A methionine lies between two nearby glutamates on a β-strand of the target, a bacterial SH3 domain-containing protein. The binder is a nanobody, and both chains are numbered sequentially, without an antibody scheme. All structures, and every verdict on whether a change helps, harms or preserves binding, are computed rather than measured.

Target: MESKEMTATRKESVIGLVSNCANLRVRKEPDDKAEVLGTIPVDTEVMIEEDEPSSEFYKVFTASGLEGFCMKQFITV

Starting nanobody: EVQLVESGGGVVQPGGSLRLSCAASGFTSGPILMYWYRQAAGIERELIASISDGGSAAYVDSVKGRFTISRDNSENTMYLQMNSLRAEDTGLYYCAAKTRSGPFRFSEYWGQGTLVTVSS

Predicted starting complex, target first:
């Protein structure tokens, strides 16, 4: 058992990898017509923040601080 | 054991400034990303600013030009300089960090928050 007095709250999640495309669009909303905030190349690691089972999109963070939505079909976990 | 301790919150008038600090300890390697959320009463946490381990900063539109995120690697501390504060900036401000915890896993940590009240 860990002490929790001044310990930061934590969550452990999965790193995924961009796959099945040369460059993956990172979008502002979980919608394939939403504004593209940037692109990330194949084999880029992404931190998966949200995995809604009914959504086609993961919410991800990249190591460069880009946060957005990427289609699950292009991320291998 | 990872700790994130926020400080610097307080009561300030509109147009005023505050500087928030986040002291980080217990990481075995440096965080990939550090950032600030804020939470007003009855509203979901809002990401407002982030900074990478290389120093690249990003901001949401509502704070661009007013807030500046920075980090001091020698003291393992992140800062948020908040200028031109508005009533809508009132809320609980959380420091957060993401770090690799395994080959295919990461951990996210966040602290208890520091309260910022912008009021006449």
């Amino acid at each position: 058992m860990e002490s929790k007095e001044m310990t930061a709250t934590r969550k452990e999640s999965v790193i995924g990898l961009v796959s099945n495309c040369a460059n993956l669009r990172v979008r502002k909303e979980p919608d394939d017509k939403a504004e593209v905030l940037g692109t990330i190349p194949v084999d880029t690691e992404v931190m998966i923040e949200e995995d809604e089972p009914s959504s086609e999109f993961y919410k991800v963070f990249t190591a460069s601080g880009l946060e957005g939505f990427c289609m699950k079909q292009f991320i291998t976990v | 054991e990872v700790q994130l301790v926020e400080s610097g919150g307080g009561v300030v008038q509109p147009g005023g400034s505050l500087r928030l600090s986040c002291a980080a300890s217990g990481f075995t390697s440096g965080p990939i990303l550090m950032y600030w959320y804020r939470q007003a009463a009855g509203i979901e946490r809002e990401l407002i600013a982030s900074i990478s381990d290389g120093g690249s900063a990003a901001y949401v539109d509502s704070v661009k030009g007013r807030f500046t995120i920075s980090r001091d690697n020698s003291e393992n501390t992140m800062y948020l300089q908040m200028n031109s504060l508005r009533a809508e900036d009132t809320g609980l401000y959380y420091c957060a960090a993401k770090t690799r915890s395994g080959p295919f896993r990461f951990s996210e940590y966040w602290g208890q928050g520091t309260l910022v009240t912008v009021s006449s």

The starting design has no reliable pose. What does p.Phe106Tyr, which adds a hydroxyl to a CDR3 ring, do?

Prediction: The modelled interaction gets much stronger, and the change is carried forward. Tyr106 pairs backbones with target Ser13, lies against Ser13, Val14, Ile15, Met47 and Ile48, and hydrogen-bonds to the Ile48 backbone. Its hydroxyl probably anchors the ring in this largely hydrophobic patch.

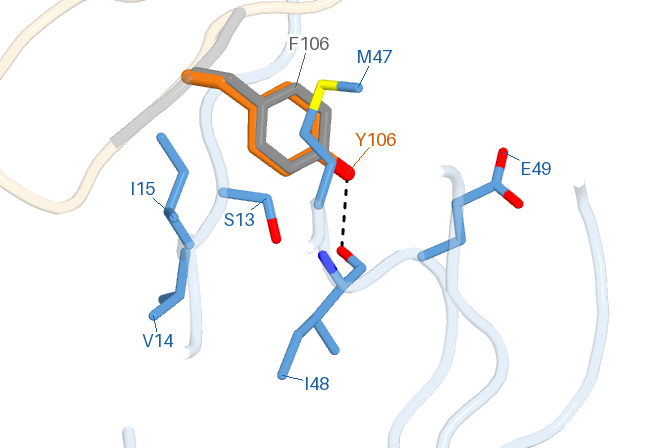
The p.Phe106Tyr change, old side chain gray and new orange, with target residues including Ser13, Met47 and Ile48 in blue. Dashes in these pictures mark polar contacts in a single prediction; a bond that most other predictions lack is treated as absent in the text.

Ser50 in CDR2 touches target Phe61, while in CDR3 Arg100 forms a salt bridge with target Glu45 and Ser107 hydrogen-bonds to target Arg10. What follows from p.Ser50Thr, p.Arg100Asn and p.Ser107His?

Prediction: By the score, this variant is far inferior to the best design so far. It has no dependable pose, perhaps partly because asparagine cannot keep the salt bridge.

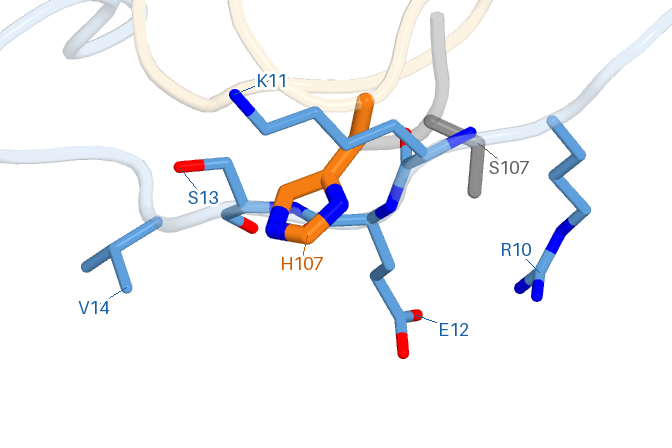
Binder p.Ser107His, overlaid on the earlier pose, near target Arg10 and Glu12.

In CDR3, Lys98 and Arg105 form salt bridges with target Glu49 and Glu12, and Phe104 rests against target Ile15 and Leu17. How do p.Lys98Arg, p.Phe104Tyr and p.Arg105Asp fare?

Prediction: They are predicted to destabilize the complex greatly, leaving its geometry uncertain. Asp105 may repel target Glu12, though its effect is not isolated.

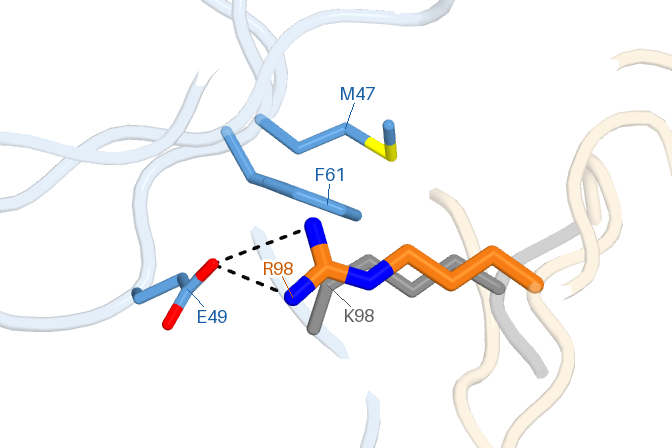
Binder p.Lys98Arg beside target Met47, Glu49 and Phe61.

Besides its salt bridge, Lys98 lies along target Met47 and Phe61. What about p.Lys98Phe alone?

Prediction: The modelled interaction gets much weaker, and no clear pose emerges. Lysine seems to suit this mixed surface by offering both a hydrocarbon stem and a charged tip.

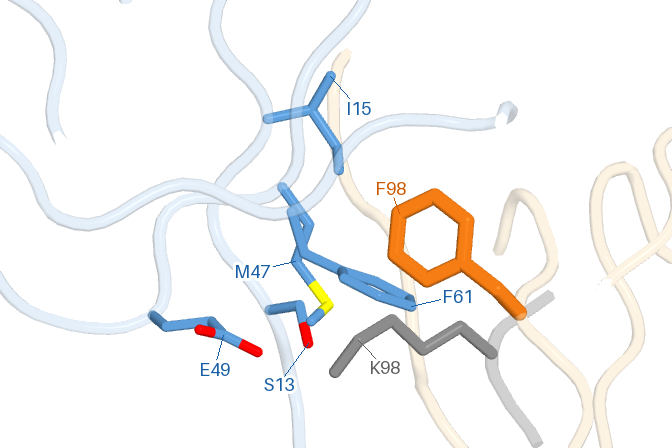
Binder p.Lys98Phe with target Met47, Glu49 and Phe61.

Tyr106 sits against target Val14, Met47 and their neighbours. What happens with p.Tyr106Gln?

Prediction: The variant is far inferior by the score and cannot be placed reliably. Glutamine can hydrogen-bond, but presumably cannot replace the ring's broad surface.

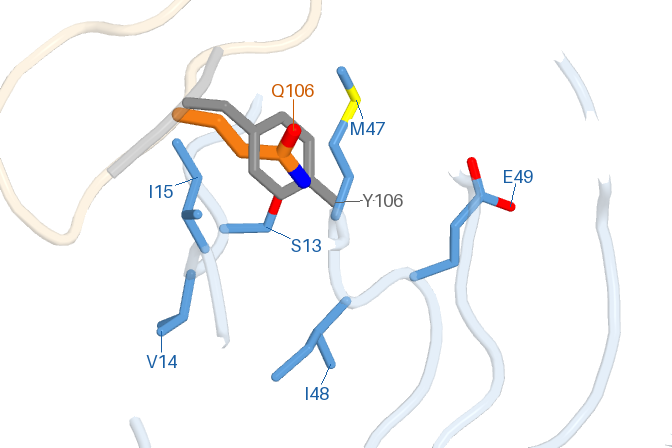
Binder p.Tyr106Gln among target Val14, Met47 and Ile48.

Phe104 pairs backbones with target Ile15, Tyr106 occupies the hydrophobic patch, and CDR3's Tyr109 touches target Ala8 and Arg10. What do p.Phe104Pro, p.Tyr106Ile and p.Tyr109Arg do?

Prediction: The modelled interaction weakens sharply, with no trustworthy pose. Proline's lack of a backbone NH and the removal of three aromatic rings could each contribute.

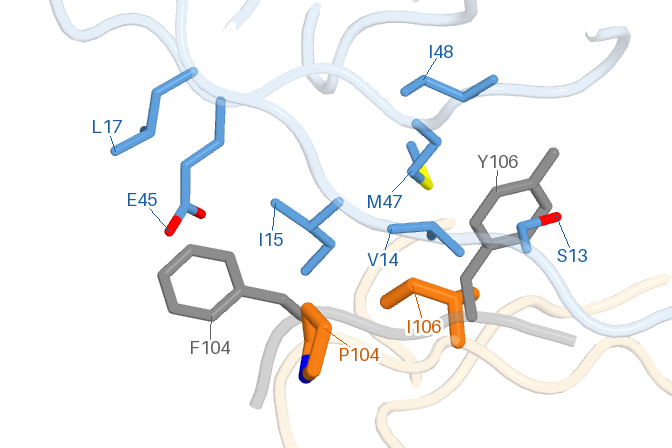
Binder p.Tyr106Ile and p.Phe104Pro near target Ile15, Leu17 and Met47.

Ala58 in CDR2 grazes target Gly65, Ser107 contacts target Arg10, and CDR3's Glu108 pairs backbones with target Lys11. What comes of p.Ala58Leu, p.Ser107Lys and p.Glu108Tyr?

Prediction: They are predicted to destabilize the complex severely. The nanobody docks differently: Leu58 meets target residues including Ile15 and Met47, Tyr108 hydrogen-bonds to target Glu67, and Lys107 has no lasting partner. These contacts apparently cannot replace the earlier arrangement.

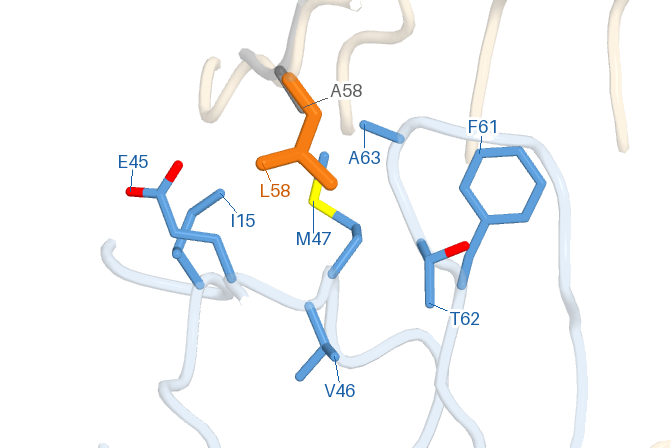
Binder p.Ala58Leu near target Ile15, Met47 and Ala63, with the old binder overlaid on the new pose.

Tyr35 in CDR1 brushes target Phe61, Ser50 rests on it, and Arg105 pairs with target Glu12. How do p.Tyr35Lys, p.Ser50Leu and p.Arg105His compare?

Prediction: The score rates this variant far inferior, and its pose is unresolved. Histidine, mostly uncharged, may replace arginine poorly, but the other changes could matter as much.

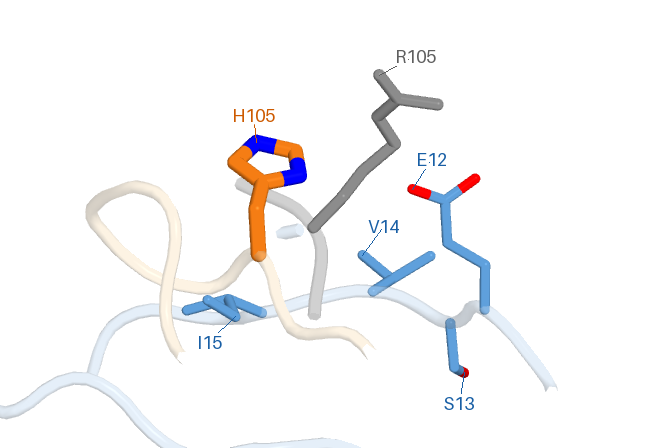
Binder p.Arg105His, overlaid on the earlier pose, beside target Glu12 and Ser13.

Pro103 in CDR3 has no steady partner, while Tyr106 and Glu108 bond to the target backbone. What results from p.Pro103Arg, p.Tyr106Phe and p.Glu108Ser?

Prediction: The modelled interaction is essentially unchanged, and the variant is not adopted. Phe106 and Ser108 keep the backbone pairing, and Arg103 skims target Ile15 and Glu45. The ring stays packed without its hydrogen bond to target Ile48, so the hydroxyl seems dispensable here. The contacts do not explain why phenylalanine fares better than in the starting design.

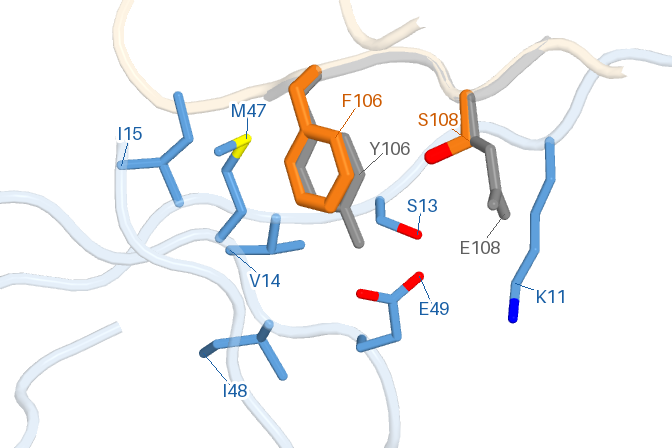
Binder p.Tyr106Phe and p.Glu108Ser with target Lys11, Ser13 and Ile48.

Tyr106 reaches from target Ser13 across to Ile48. What is the effect of p.Tyr106Asn?

Prediction: It is predicted to destabilize the complex greatly, and no convincing pose remains. Asparagine is probably too short and polar to span the patch.

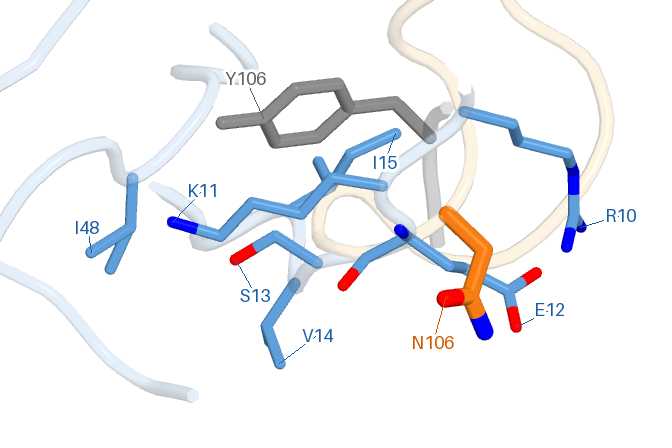
Binder p.Tyr106Asn, overlaid on the earlier pose, near target Ser13, Val14 and Ile48.

Ser50 meets target Phe61, Phe104 covers target Ile15 and Leu17, and Ser107 bonds to target Arg10. What about p.Ser50Arg, p.Phe104Asp and p.Ser107Phe?

Prediction: The modelled interaction gets far weaker, with no settled docking. An aspartate facing hydrophobic residues is one plausible cause, and crowding by Arg50 another.

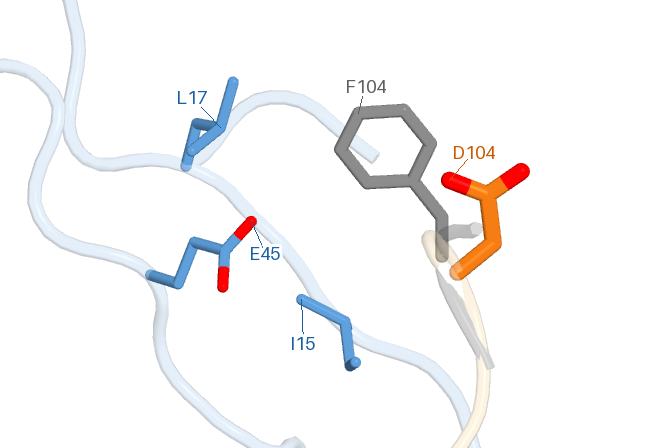
Binder p.Phe104Asp beside target Ile15, Leu17 and Glu45.

Tyr35 lightly contacts target Phe61, Arg105 pairs with target Glu12, and Tyr109 leans on target Ala8 and Arg10. How do p.Tyr35Leu, p.Arg105Trp and p.Tyr109Gln fare?

Prediction: The variant is inferior by the score. Leu35 packs against target Phe61 and Trp105 against target Glu12 through Val14, but Gln109 hardly reaches target Arg10. The salt bridge goes, as do contacts of the binder's N-terminus with target Met6 and Ala8, probably outweighing the new packing.

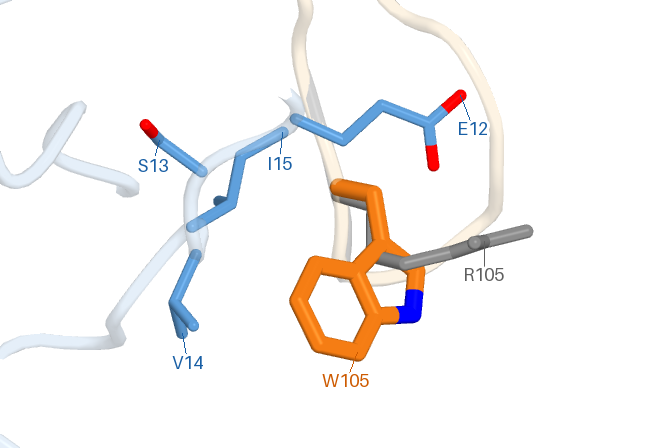
Binder p.Arg105Trp alongside target Glu12, Ser13 and Val14.

The Tyr106 ring contacts target Val14, Ile15 and Met47. What does p.Tyr106Ile do by itself?

Prediction: The modelled interaction becomes much weaker, without a credible pose. Hydrophobicity alone seems insufficient, as a branched side chain cannot mimic a long, flat ring.

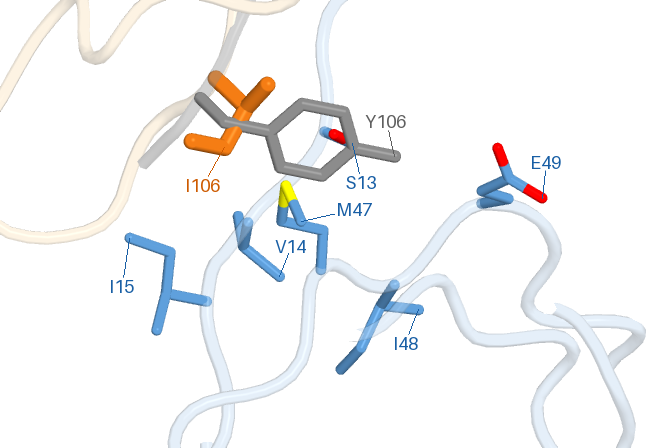
Binder p.Tyr106Ile among target Val14, Ile15 and Met47.

Leu33 in CDR1 touches target Phe61 and Gly65, Ser50 also meets that Phe61, and Phe104 lies on target Ile15 and Leu17. What follows from p.Leu33Val, p.Ser50Tyr and p.Phe104Tyr?

Prediction: They are predicted to destabilize the complex heavily. With no reliable pose, the contacts cannot show which change is responsible.

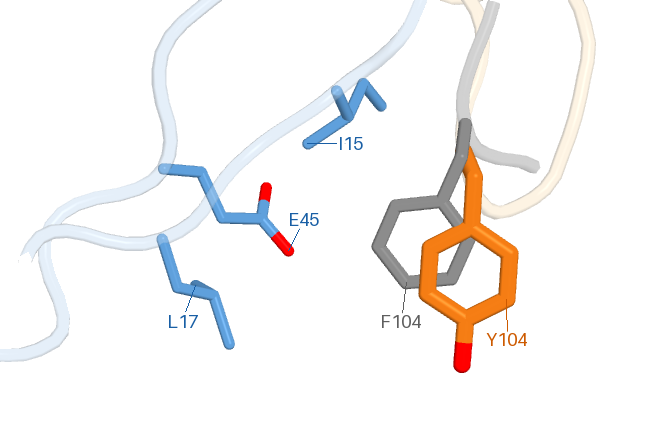
Binder p.Phe104Tyr near target Ile15, Leu17 and Glu45.

Ser50 adjoins target Phe61, and Tyr106 and Glu108 pair with target Ser13 and Lys11. What happens with p.Ser50Ile, p.Tyr106Trp and p.Glu108Gln?

Prediction: This variant is far inferior by the score. Trp106 keeps its pairing and bonds to the backbone of target Val14 and Ile48, but the pose shifts. Ile50 only grazes target Gly65, Gln108 disengages, and the binder's N-terminus leaves target Met6 and Ala8. The larger ring may displace its neighbours, though it is not tested alone.

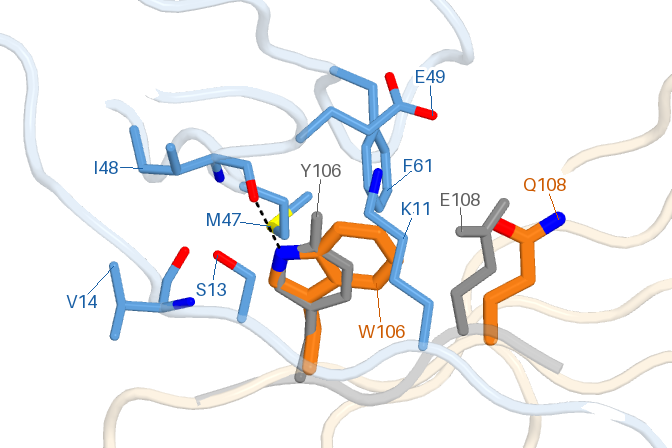
Binder p.Tyr106Trp and p.Glu108Gln with target Lys11, Val14 and Ile48.

Tyr109 lies against target Ala8 and Arg10. How does p.Tyr109Ile compare?

Prediction: The modelled interaction gets weaker. Ile109 just brushes target Thr9, and binder Val2, Gln3 and Leu4 lose their contacts with target Met6 and Ala8. The ring may help hold the two N-terminal segments together.

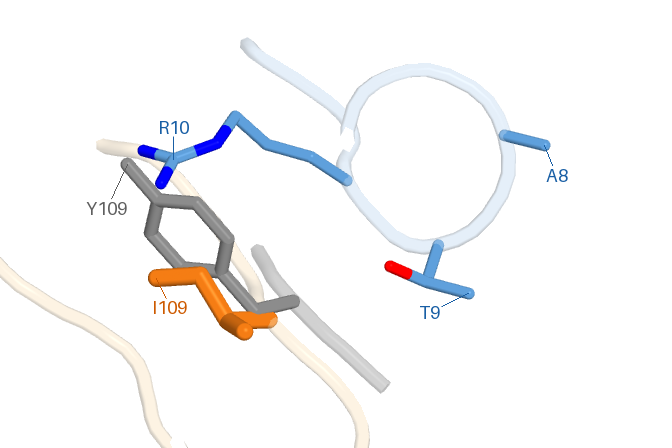
Binder p.Tyr109Ile beside target Ala8, Thr9 and Arg10.

In CDR3, Ser101 and Ser107 hydrogen-bond to target Glu12 and Arg10, and Glu108 pairs with target Lys11. What comes of p.Ser101Asn, p.Ser107Tyr and p.Glu108Asp?

Prediction: The variant is superior by the score and becomes the best design so far. Asn101 and Asp108 retain their predecessors' bonds, while Tyr107 trades a hydrogen bond for packing across target Arg10 and Glu12. Binder Gln3 and Gln112 gain hydrogen bonds to target Glu2 and Thr7. These gains may outweigh reduced packing by Lys98 and Phe104, and the approach of binder Asp108 and Glu1 to like-charged target Glu49 and Glu2. No single change can be credited.

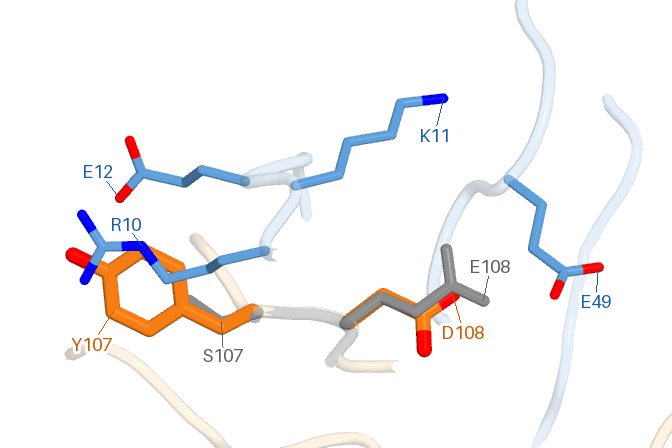
Binder p.Glu108Asp and p.Ser107Tyr with target Arg10, Lys11, Glu12 and Glu49.

In this design, Tyr106 still spans target Ser13 and Ile48. What does p.Tyr106Lys do?

Prediction: It is predicted to destabilize the complex greatly, leaving no dependable pose. A flexible, charged side chain probably suits the hydrophobic patch poorly.

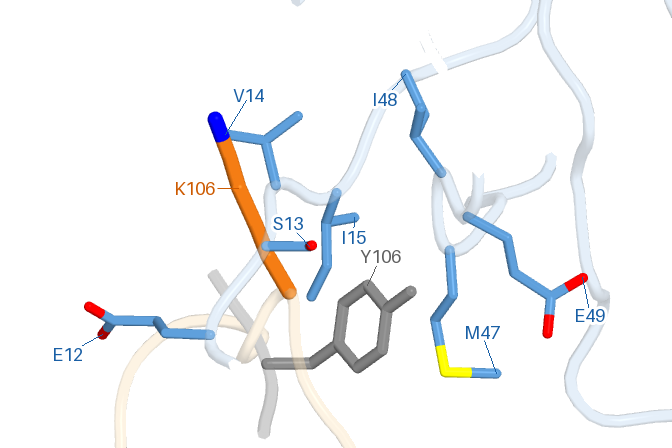
Binder p.Tyr106Lys, overlaid on the earlier pose, near target Val14, Met47 and Ile48.

The best design overall carries p.Ser101Asn, p.Phe106Tyr, p.Ser107Tyr and p.Glu108Asp. It is far superior to the start by the score, and its interface is confidently predicted.

Its sequence: EVQLVESGGGVVQPGGSLRLSCAASGFTSGPILMYWYRQAAGIERELIASISDGGSAAYVDSVKGRFTISRDNSENTMYLQMNSLRAEDTGLYYCAAKTRNGPFRYYDYWGQGTLVTVSS

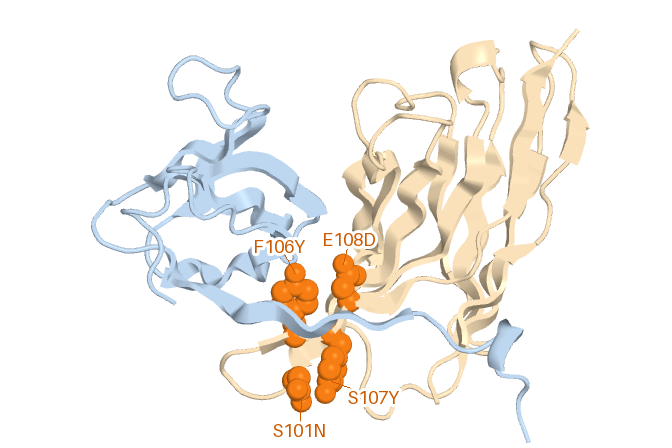
The whole complex, target pale blue and binder pale orange, with side chains that differ from the start as orange spheres.

The predictions favor a binder that pairs its backbone with the target strand from Thr9 to Ile15, using Phe104, Tyr106, Asp108 and framework Trp110. Binder position 106 needs an aromatic ring, preferably tyrosine, although phenylalanine serves in one combination. Lys98 and Tyr109 each outperform the lone replacement tried. Arg100 and Arg105 complement target glutamates, and Tyr107 is favored together with Asn101 and Asp108, but none of these is tested in isolation.

The predictions argue against aliphatic, amide or basic side chains at binder position 106, and against losing the charge at 98 or the ring at 109. Larger residues at 50 and replacements of Phe104 also warrant caution, since they appear only in combinations that fare far worse.